Biochemist: A tyrosine sits among aspartates on the strands of this site. The target is a DUF4313 domain-containing protein from the Terrabacteria group, and the binder is a nanobody.

Target: MKESIGNFKGDNLYLTVASYQNNKRIYVGVDTEEESYADLTINLTDLMIPDEDYIFVNGDMTRDLRNFLEEKGIISESIETYQYNMGKYDMVQVDFDLLKQYDPDGFKDFKETKSKDMEI

Starting binder: QVQLQESGGGLVQPGGSLRLSCAASGSISSFRTFGWYRQDPGKGRELVALIRNKGRTSYAGSVKGRFTISRDNAKNTVYLEMSSLKPEDTAVYYCNALRLGPGSLIEEFWGQGTQVTVSS

A model of the two together, with the target as the first chain:
């Protein structure tokens, strides 16, 4: 049973940590007890990231939900903003210690996937 | 392994309506997120609408009130009902799906796209 990151507008929220299959970048999603709520990350494969704990914020993230995650320390404030299509995508840093706390199994799988990807 | 095929695009006058379909070659009931994106030539893809495994929907502000996403799990199909179409809605529309698989891998699937043209 995963630990909740807190209550947001009447819903207890949870993190899902995973890896995008195609480039092994970190995926982070936000769930309620019953279903997925929002995708935090978006896999902008054409844009480089400085290290594995940098992500681009998905347009699915409302300002209020993003503020909630920033307040919890799960994501940083925007480091850089990219104009990629008709919208802007902020790059932020995620706190790996908090990801491990809120989804230890998903984070373990992410680290194991990264280890396999680098062996070759 | 899962394939997505869009259909229903075409040429329509401003103010007109279209219904896009995205047929999956397998069950869609396990997918975390299903959605529609659109893309102008030479640009990245813009989120249009998302539908989650229990039916919660999200829309881009530019289409809210005009477009409706829905799903039919029995037919393994997701729909985008588009009304009050504007020349600015002209784009290639892509179906997208995310599935969380074993080992915490996010599989991302894209269709081939269907052209929507709203002539002024």
């Amino acid at each position: 049973m995963k630990e909740s990151i807190g209550n947001f507008k009447g819903d207890n929220l949870y993190l899902t940590v995973a890896s995008y299959q195609n480039n092994k970048r970190i995926y982070v999603g936000v769930d309620t007890e019953e279903e997925s709520y929002a995708d935090l990350t978006i896999n902008l494969t054409d844009l480089m990231i400085p290290d594995e704990d940098y992500i681009f914020v998905n347009g699915d993230m409302t300002r209020d939900l993003r503020n909630f995650l920033e307040e919890k320390g799960i994501i940083s404030e925007s480091i850089e903003t990219y104009q990629y299509n008709m919208g802007k995508y902020d790059m932020v840093q995620v706190d790996f210690d908090l990801l491990k706390q809120y989804d230890p199994d998903g984070f373990k799988d992410f680290k194991e996937t990264k280890s396999k990807d680098m062996e070759i | 392994q899962v394939q997505l095929q869009e259909s229903g695009g075409g040429l329509v006058q401003p103010g007109g309506s279209l219904r896009l379909s995205c047929a999956a070659s397998g069950s869609i009931s396990s997918f975390r997120t299903f959605g529609w994106y659109r893309q102008d030539p030479g640009k990245g893809r813009e989120l249009v609408a998302l539908i989650r495994n229990k039916g919660r929907t999200s829309y881009a502000g530019s289409v809210k009130g005009r477009f409706t996403i829905s799903r039919d799990n029995a037919k393994n199909t997701v729909y985008l009902e588009m009304s009050s179409l504007k020349p600015e809605d002209t784009a290639v529309y892509y179906c997208n799906a995310l599935r969380l698989g074993p080992g915490s891998l996010i599989e991302e699937f894209w269709g081939q796209g269907t052209q929507v043209t709203v002539s002024s």

How are the mutants judged?

Structural biologist: Structures and outcomes alike come from computed predictions, not measurements. Each mutant is built on the running best and compared with it. Numbering is sequential along each chain, not by an antibody scheme.

Biochemist: What do L98P and E107G do in CDR3?

Structural biologist: This mutant is expected to be a much weaker binder. Position 98 loses its light contact with target Tyr27 and Asp39, while 107 still grazes target Gln21. That explains little; proline and glycine may disturb the loop's shape.

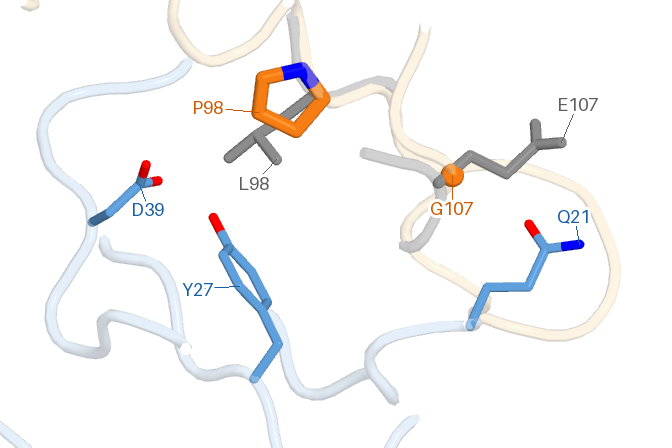
L98P and E107G, with old side chains gray, new ones orange, and target Gln21, Tyr27 and Asp39 blue. Dashes in these pictures mark polar contacts in a single prediction; the text goes by what most predictions agree on, which may be fewer bonds.

Biochemist: And R32Q in CDR1, with I106W in CDR3?

Structural biologist: A much weaker binder is expected. Binder Arg32 forms a salt bridge with target Asp31 and hydrogen-bonds to Tyr27 and Ser36; glutamine merely brushes Ser36. Tryptophan keeps isoleucine's backbone bonds to target Ser19 and Gln21, so I suspect the lost charge more.

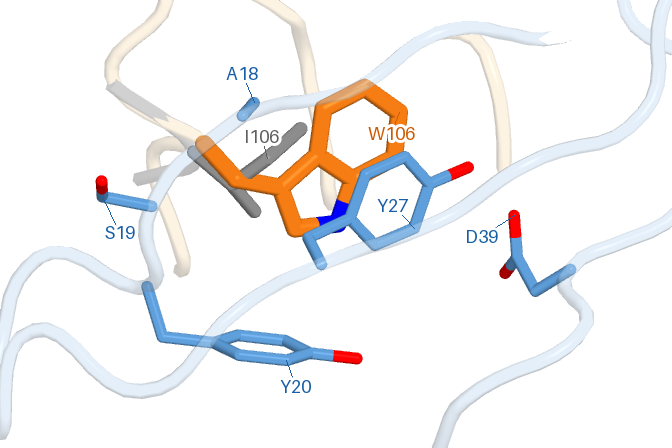
I106W beside target Ala18, Ser19, Tyr20 and Tyr27.

Biochemist: What about L98F and S104K, both in CDR3?

Structural biologist: They are expected to make a weaker binder. Phenylalanine rests more fully against target Tyr27 and Asp39, but lysine loses serine's hydrogen bond to target Asp109 and its packing against Ala18, without gaining a salt bridge.

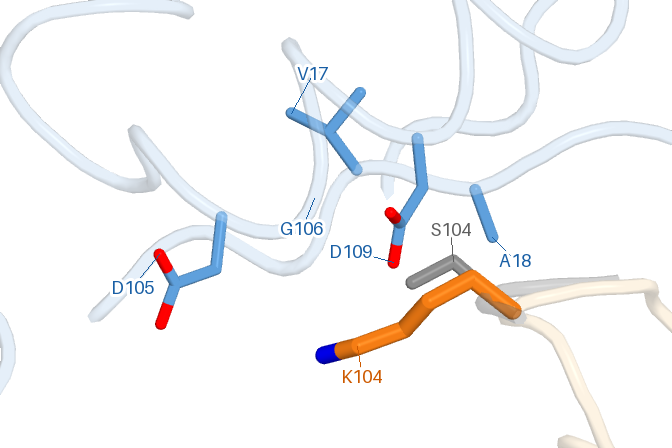
S104K near target Ala18 and Asp109.

Biochemist: How do R32I and I106D fare?

Structural biologist: Expect a much weaker binder. No reliable pose emerges, so the new contacts are unknown. Removing a positive charge near target Asp31 and placing a carboxylate where isoleucine meets two target tyrosines could both hurt.

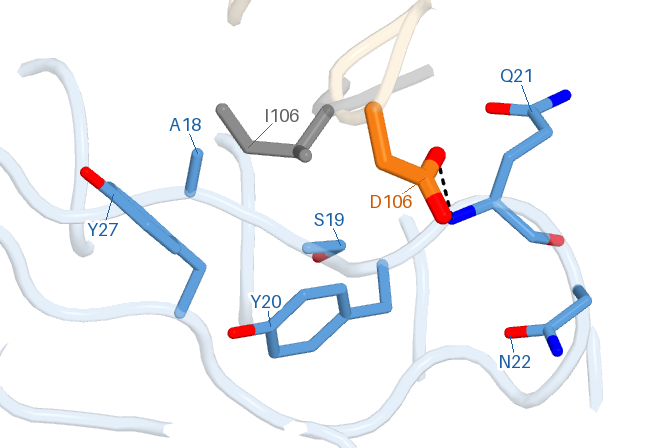
I106D with target Ala18, Tyr20 and Tyr27.

Biochemist: What about L98S and L105A in CDR3?

Structural biologist: This is expected to be a stronger binder, and becomes the running best. Both leucines only skim the target. Serine makes no lasting contact, and alanine still grazes target Ser19. Binder Arg32 and Arg52 gain hydrogen bonds to target Ser36, so trimming bulk may let the loops settle.

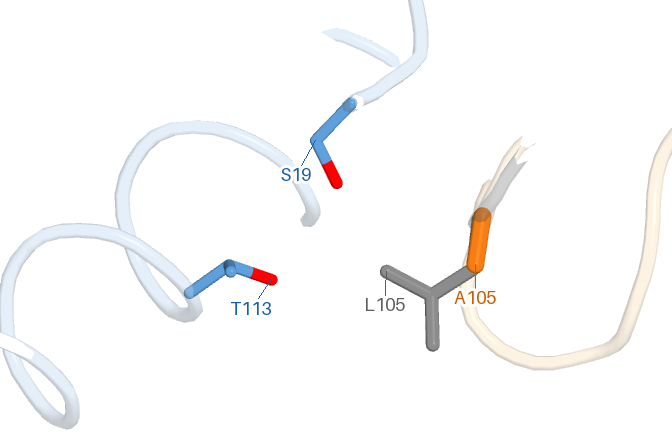
L105A near target Ser19 and Thr113.

Biochemist: And R52F in CDR2, with G101L in CDR3?

Structural biologist: A stronger binder is expected, and both carry forward. Phenylalanine gives up arginine's salt bridge to target Asp60 and hydrogen bond to Ser36, but still lies along Ser36, Tyr37 and Ala38, a stretch that may suit a flat ring. Leucine adds a light touch on target Gln21, and binder Arg32 gains bonds to the target backbone at Val30 and Ala38. Neither substitution can be credited alone.

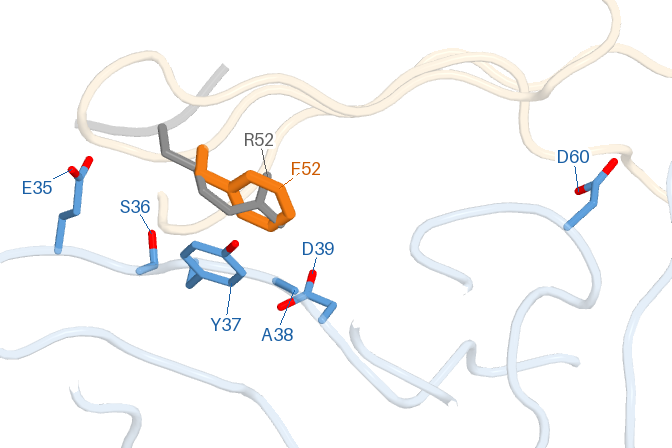
R52F beside target Ser36, Tyr37, Ala38 and Asp60.

Biochemist: What happens with T33S in CDR1 and the reversion S98L?

Structural biologist: The mutant is expected to be a stronger binder and takes over as the running best. Serine keeps threonine's hydrogen bond to target Asp39 without its packing, while the restored leucine now packs against that aspartate. Perhaps dropping the methyl makes room.

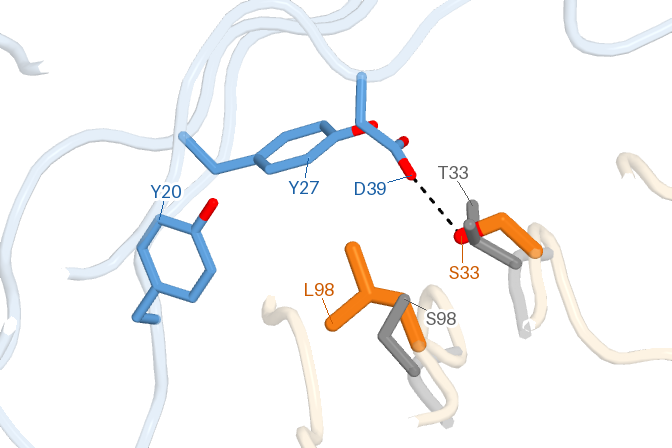
T33S and S98L with target Tyr20, Tyr27 and Asp39.

Biochemist: How about K54H in CDR2, with A105H?

Structural biologist: That gives a weaker binder, by prediction. Position 54 shifts from target Glu35 to Thr32, Ser36 and Tyr37, probably losing a useful positive charge near the glutamate. At 105, alanine's packing against target Gln21 gives way to glancing contacts.

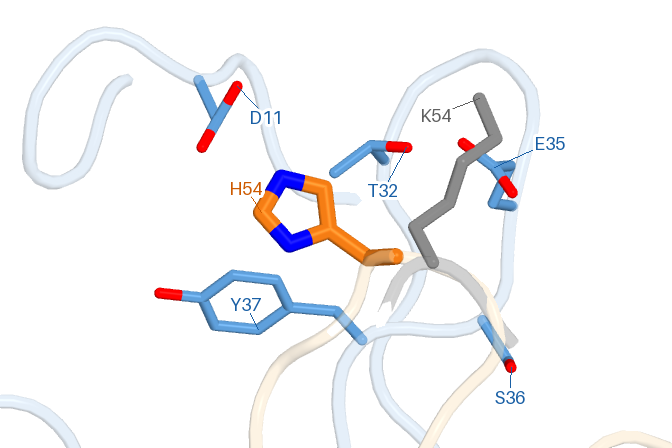
K54H near target Thr32, Glu35 and Tyr37, with the old binder laid onto the new pose.

Biochemist: And R32H with S33K?

Structural biologist: The expectation is a much weaker binder. Lysine replaces serine's hydrogen bond to target Asp39 with a salt bridge, but histidine loses arginine's bridges to target Asp31 and Asp39. A positive charge next door apparently cannot compensate.

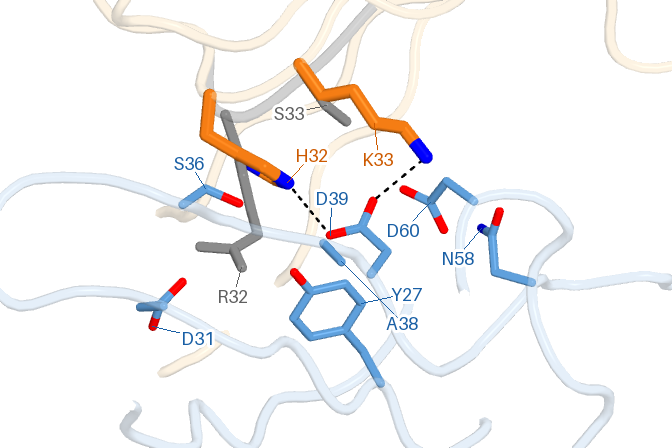
R32H and S33K among target Tyr27, Asp31 and Asp39.

Biochemist: What about R32K, with G103K in CDR3?

Structural biologist: It is expected to be a comparable binder, so the running best stays. Binder Lys32 keeps the salt bridge to target Asp31 and the packing against Tyr27, suggesting these matter more than arginine's extra bonds. Position 103 grazes target Asp109 either way.

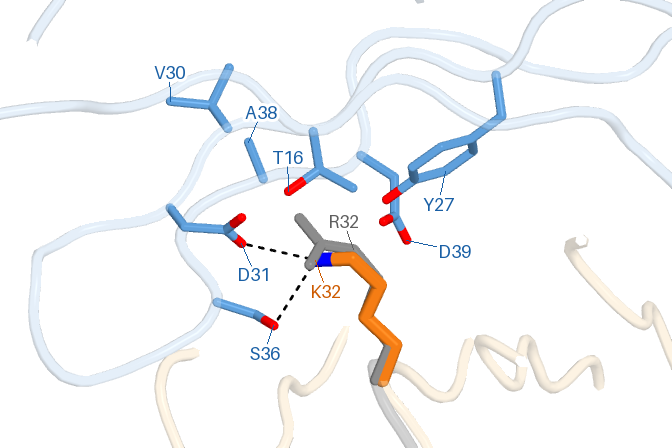
R32K among target Tyr27, Asp31, Ser36 and Asp39.

Biochemist: What do S33V and E107L do?

Structural biologist: Together they are expected to make a much weaker binder. Leucine sits more closely against target Gln21 than glutamate does, but valine has no hydroxyl to bond with target Asp39, a plausible source of the loss.

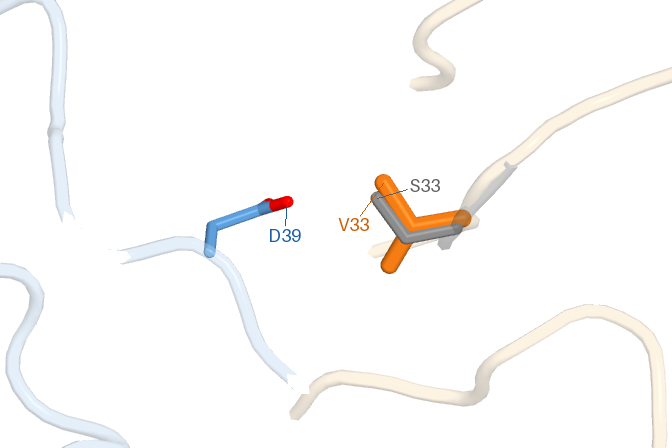
S33V beside target Asp39.

Biochemist: And R32N with S33D?

Structural biologist: A much weaker binder is expected. Asparagine bonds to target Ser36 but loses the salt bridges, while aspartate replaces serine's hydrogen bond with a negative charge beside target Asp39. The two acids probably repel.

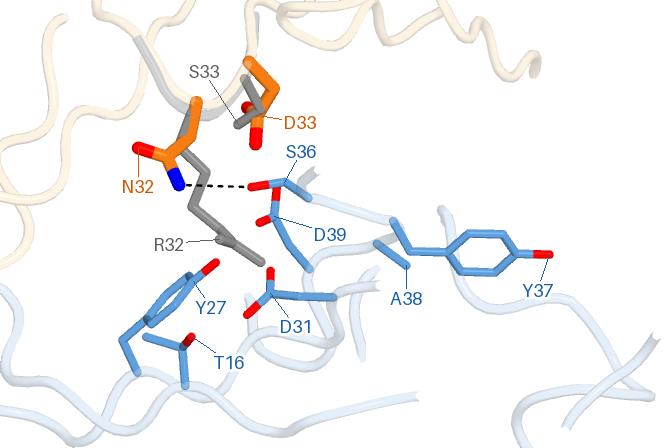
R32N and S33D near target Asp31, Ser36 and Asp39.

Biochemist: How do R32G and S104R fare?

Structural biologist: This mutant is expected to be a much weaker binder. The new arginine trades serine's hydrogen bond to target Asp109 for a salt bridge to Asp103. Glycine, however, abandons target Tyr27, Asp31 and Asp39, which likely outweighs any gain.

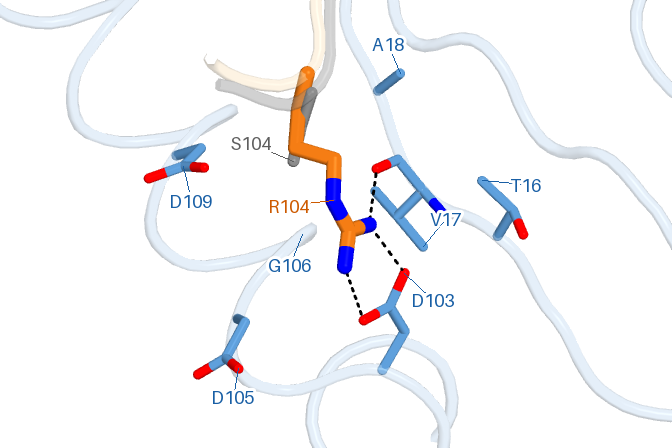
S104R near target Val17, Asp103 and Asp109.

Biochemist: What about R56V in CDR2, with I106S?

Structural biologist: Expect a much weaker binder. Valine scarcely reaches target Tyr37, where arginine packs. Serine keeps isoleucine's backbone bonds but loses its packing against target Tyr20 and Tyr27. Both substitutions seem to leave aromatic surface uncovered.

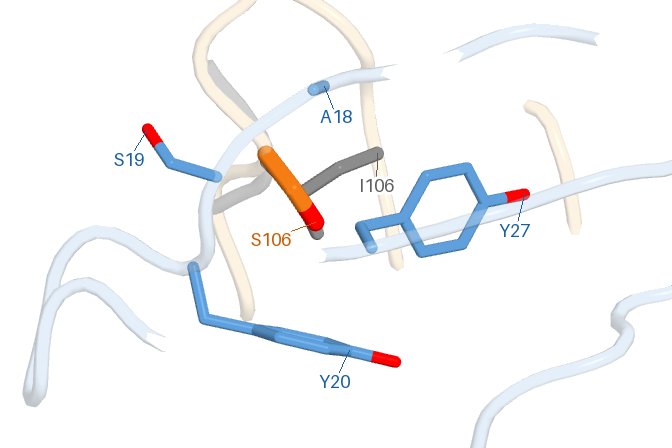
I106S beside target Ser19, Tyr20 and Tyr27.

Biochemist: And F52Y with R56L?

Structural biologist: The pair is expected to give a much weaker binder. Tyrosine gains a bond to the backbone of target Asp39 and stops packing against Ser36, while leucine still meets Tyr37. Some contacts elsewhere disappear, but nothing clearly explains so large a drop.

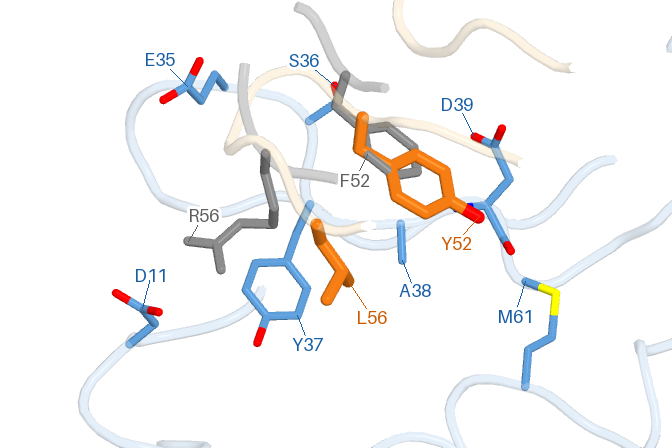
F52Y and R56L along target Ser36, Tyr37 and Asp39.

Biochemist: What happens with F52W and S104G?

Structural biologist: A weaker binder is the expectation. Tryptophan hydrogen-bonds to target Asp39 but, like tyrosine, leaves Ser36. Glycine keeps the backbone bond to target Ser19 while losing Ala18 and Asp109. Either substitution could be responsible.

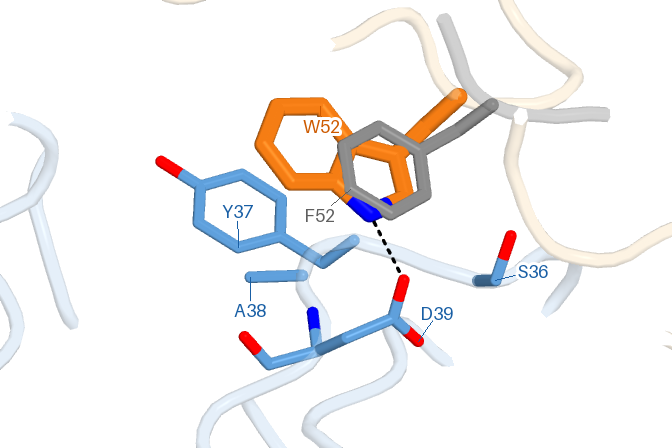
F52W along target Ser36, Tyr37, Ala38 and Asp39.

Biochemist: How about R56N and L101D?

Structural biologist: This is expected to be a weaker binder. Asparagine stays against target Tyr37 and bonds to its backbone, and aspartate turns leucine's light contact with target Gln21 into a hydrogen bond. Both make the binder more negative, though, which may suit this acidic site poorly.

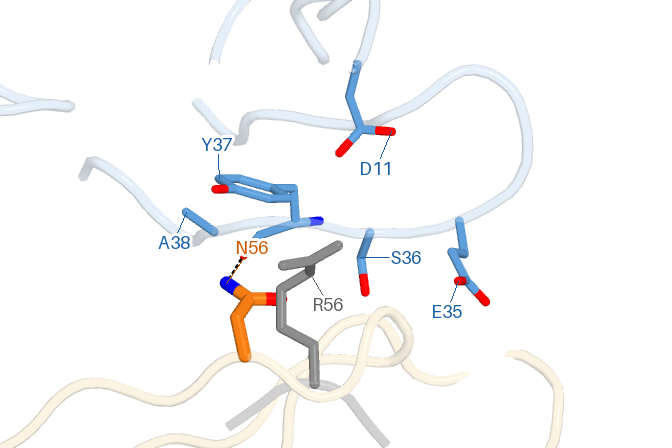
R56N near target Glu35 and Tyr37.

Biochemist: And R32E with K54L?

Structural biologist: A much weaker binder is expected. Leucine still rests on target Glu35, but without lysine's charge. Glutamate bonds only to target Ser36, and cannot replace arginine's salt bridges to Asp31 and Asp39, which probably repel it.

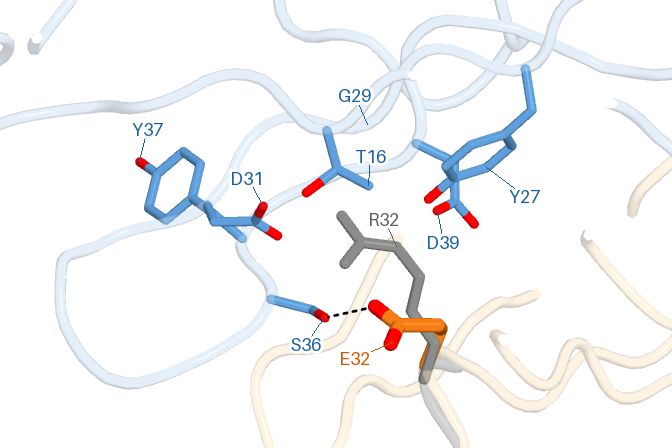
R32E among target Tyr27, Asp31, Ser36 and Asp39.

Biochemist: What about S33D, with S58Y in CDR2?

Structural biologist: They are expected to make a weaker binder. Aspartate again puts a like charge beside target Asp39 in place of a hydrogen bond, the likelier cause. Tyrosine merely exchanges a faint contact with target Met61 for one with Asp60.

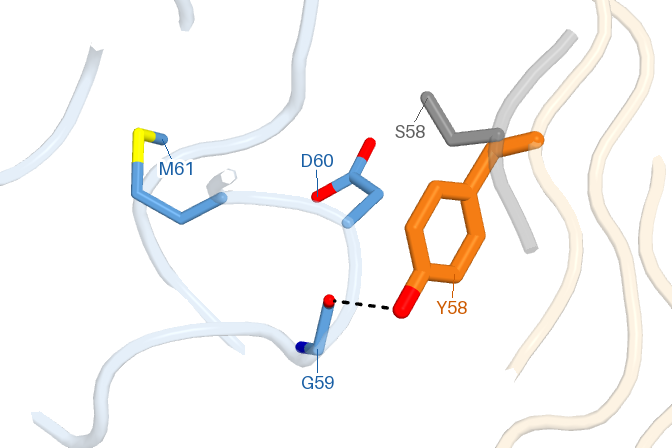
S58Y near target Gly59, Asp60 and Met61.

Biochemist: Which design is best overall?

Structural biologist: The one carrying T33S, R52F, G101L and L105A, with Leu98 restored. It is expected to be a much stronger binder than the start, and its interface is confidently predicted.

Final binder: QVQLQESGGGLVQPGGSLRLSCAASGSISSFRSFGWYRQDPGKGRELVALIFNKGRTSYAGSVKGRFTISRDNAKNTVYLEMSSLKPEDTAVYYCNALRLLPGSAIEEFWGQGTQVTVSS

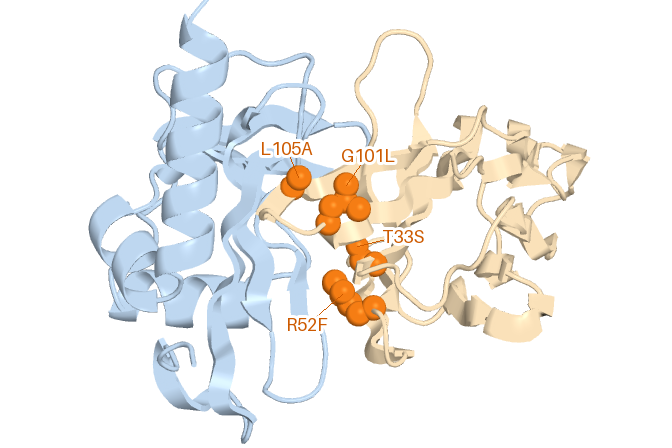
The final complex, target pale blue and binder pale orange, with side chains that differ from the start as orange spheres.

Biochemist: So what does this target want from a binder?

Structural biologist: The substitutions come in pairs, so individual preferences are inferences. The predictions favor a long, positive side chain at binder position 32, arginine or lysine, against target Tyr27 and Asp31, and a small hydroxyl at 33 for target Asp39. In CDR2 they favor Phe52 along target Ser36 to Asp39, Lys54 by target Glu35, and Arg56 on target Tyr37.

In CDR3, binder Ser104 and Ile106 pair with the target backbone, the serine also bonding to target Asp109 and the isoleucine covering Tyr20 and Tyr27. Binder framework residues 45 to 47 meet the target's Tyr84 to Tyr89 stretch, though their preferences are untested.

The predictions disfavor losing the charge at 32, an acid or valine at 33, rings larger than phenylalanine at 52, and small polar residues at 106. They also suggest that new contacts elsewhere seldom repay the loss of these central ones.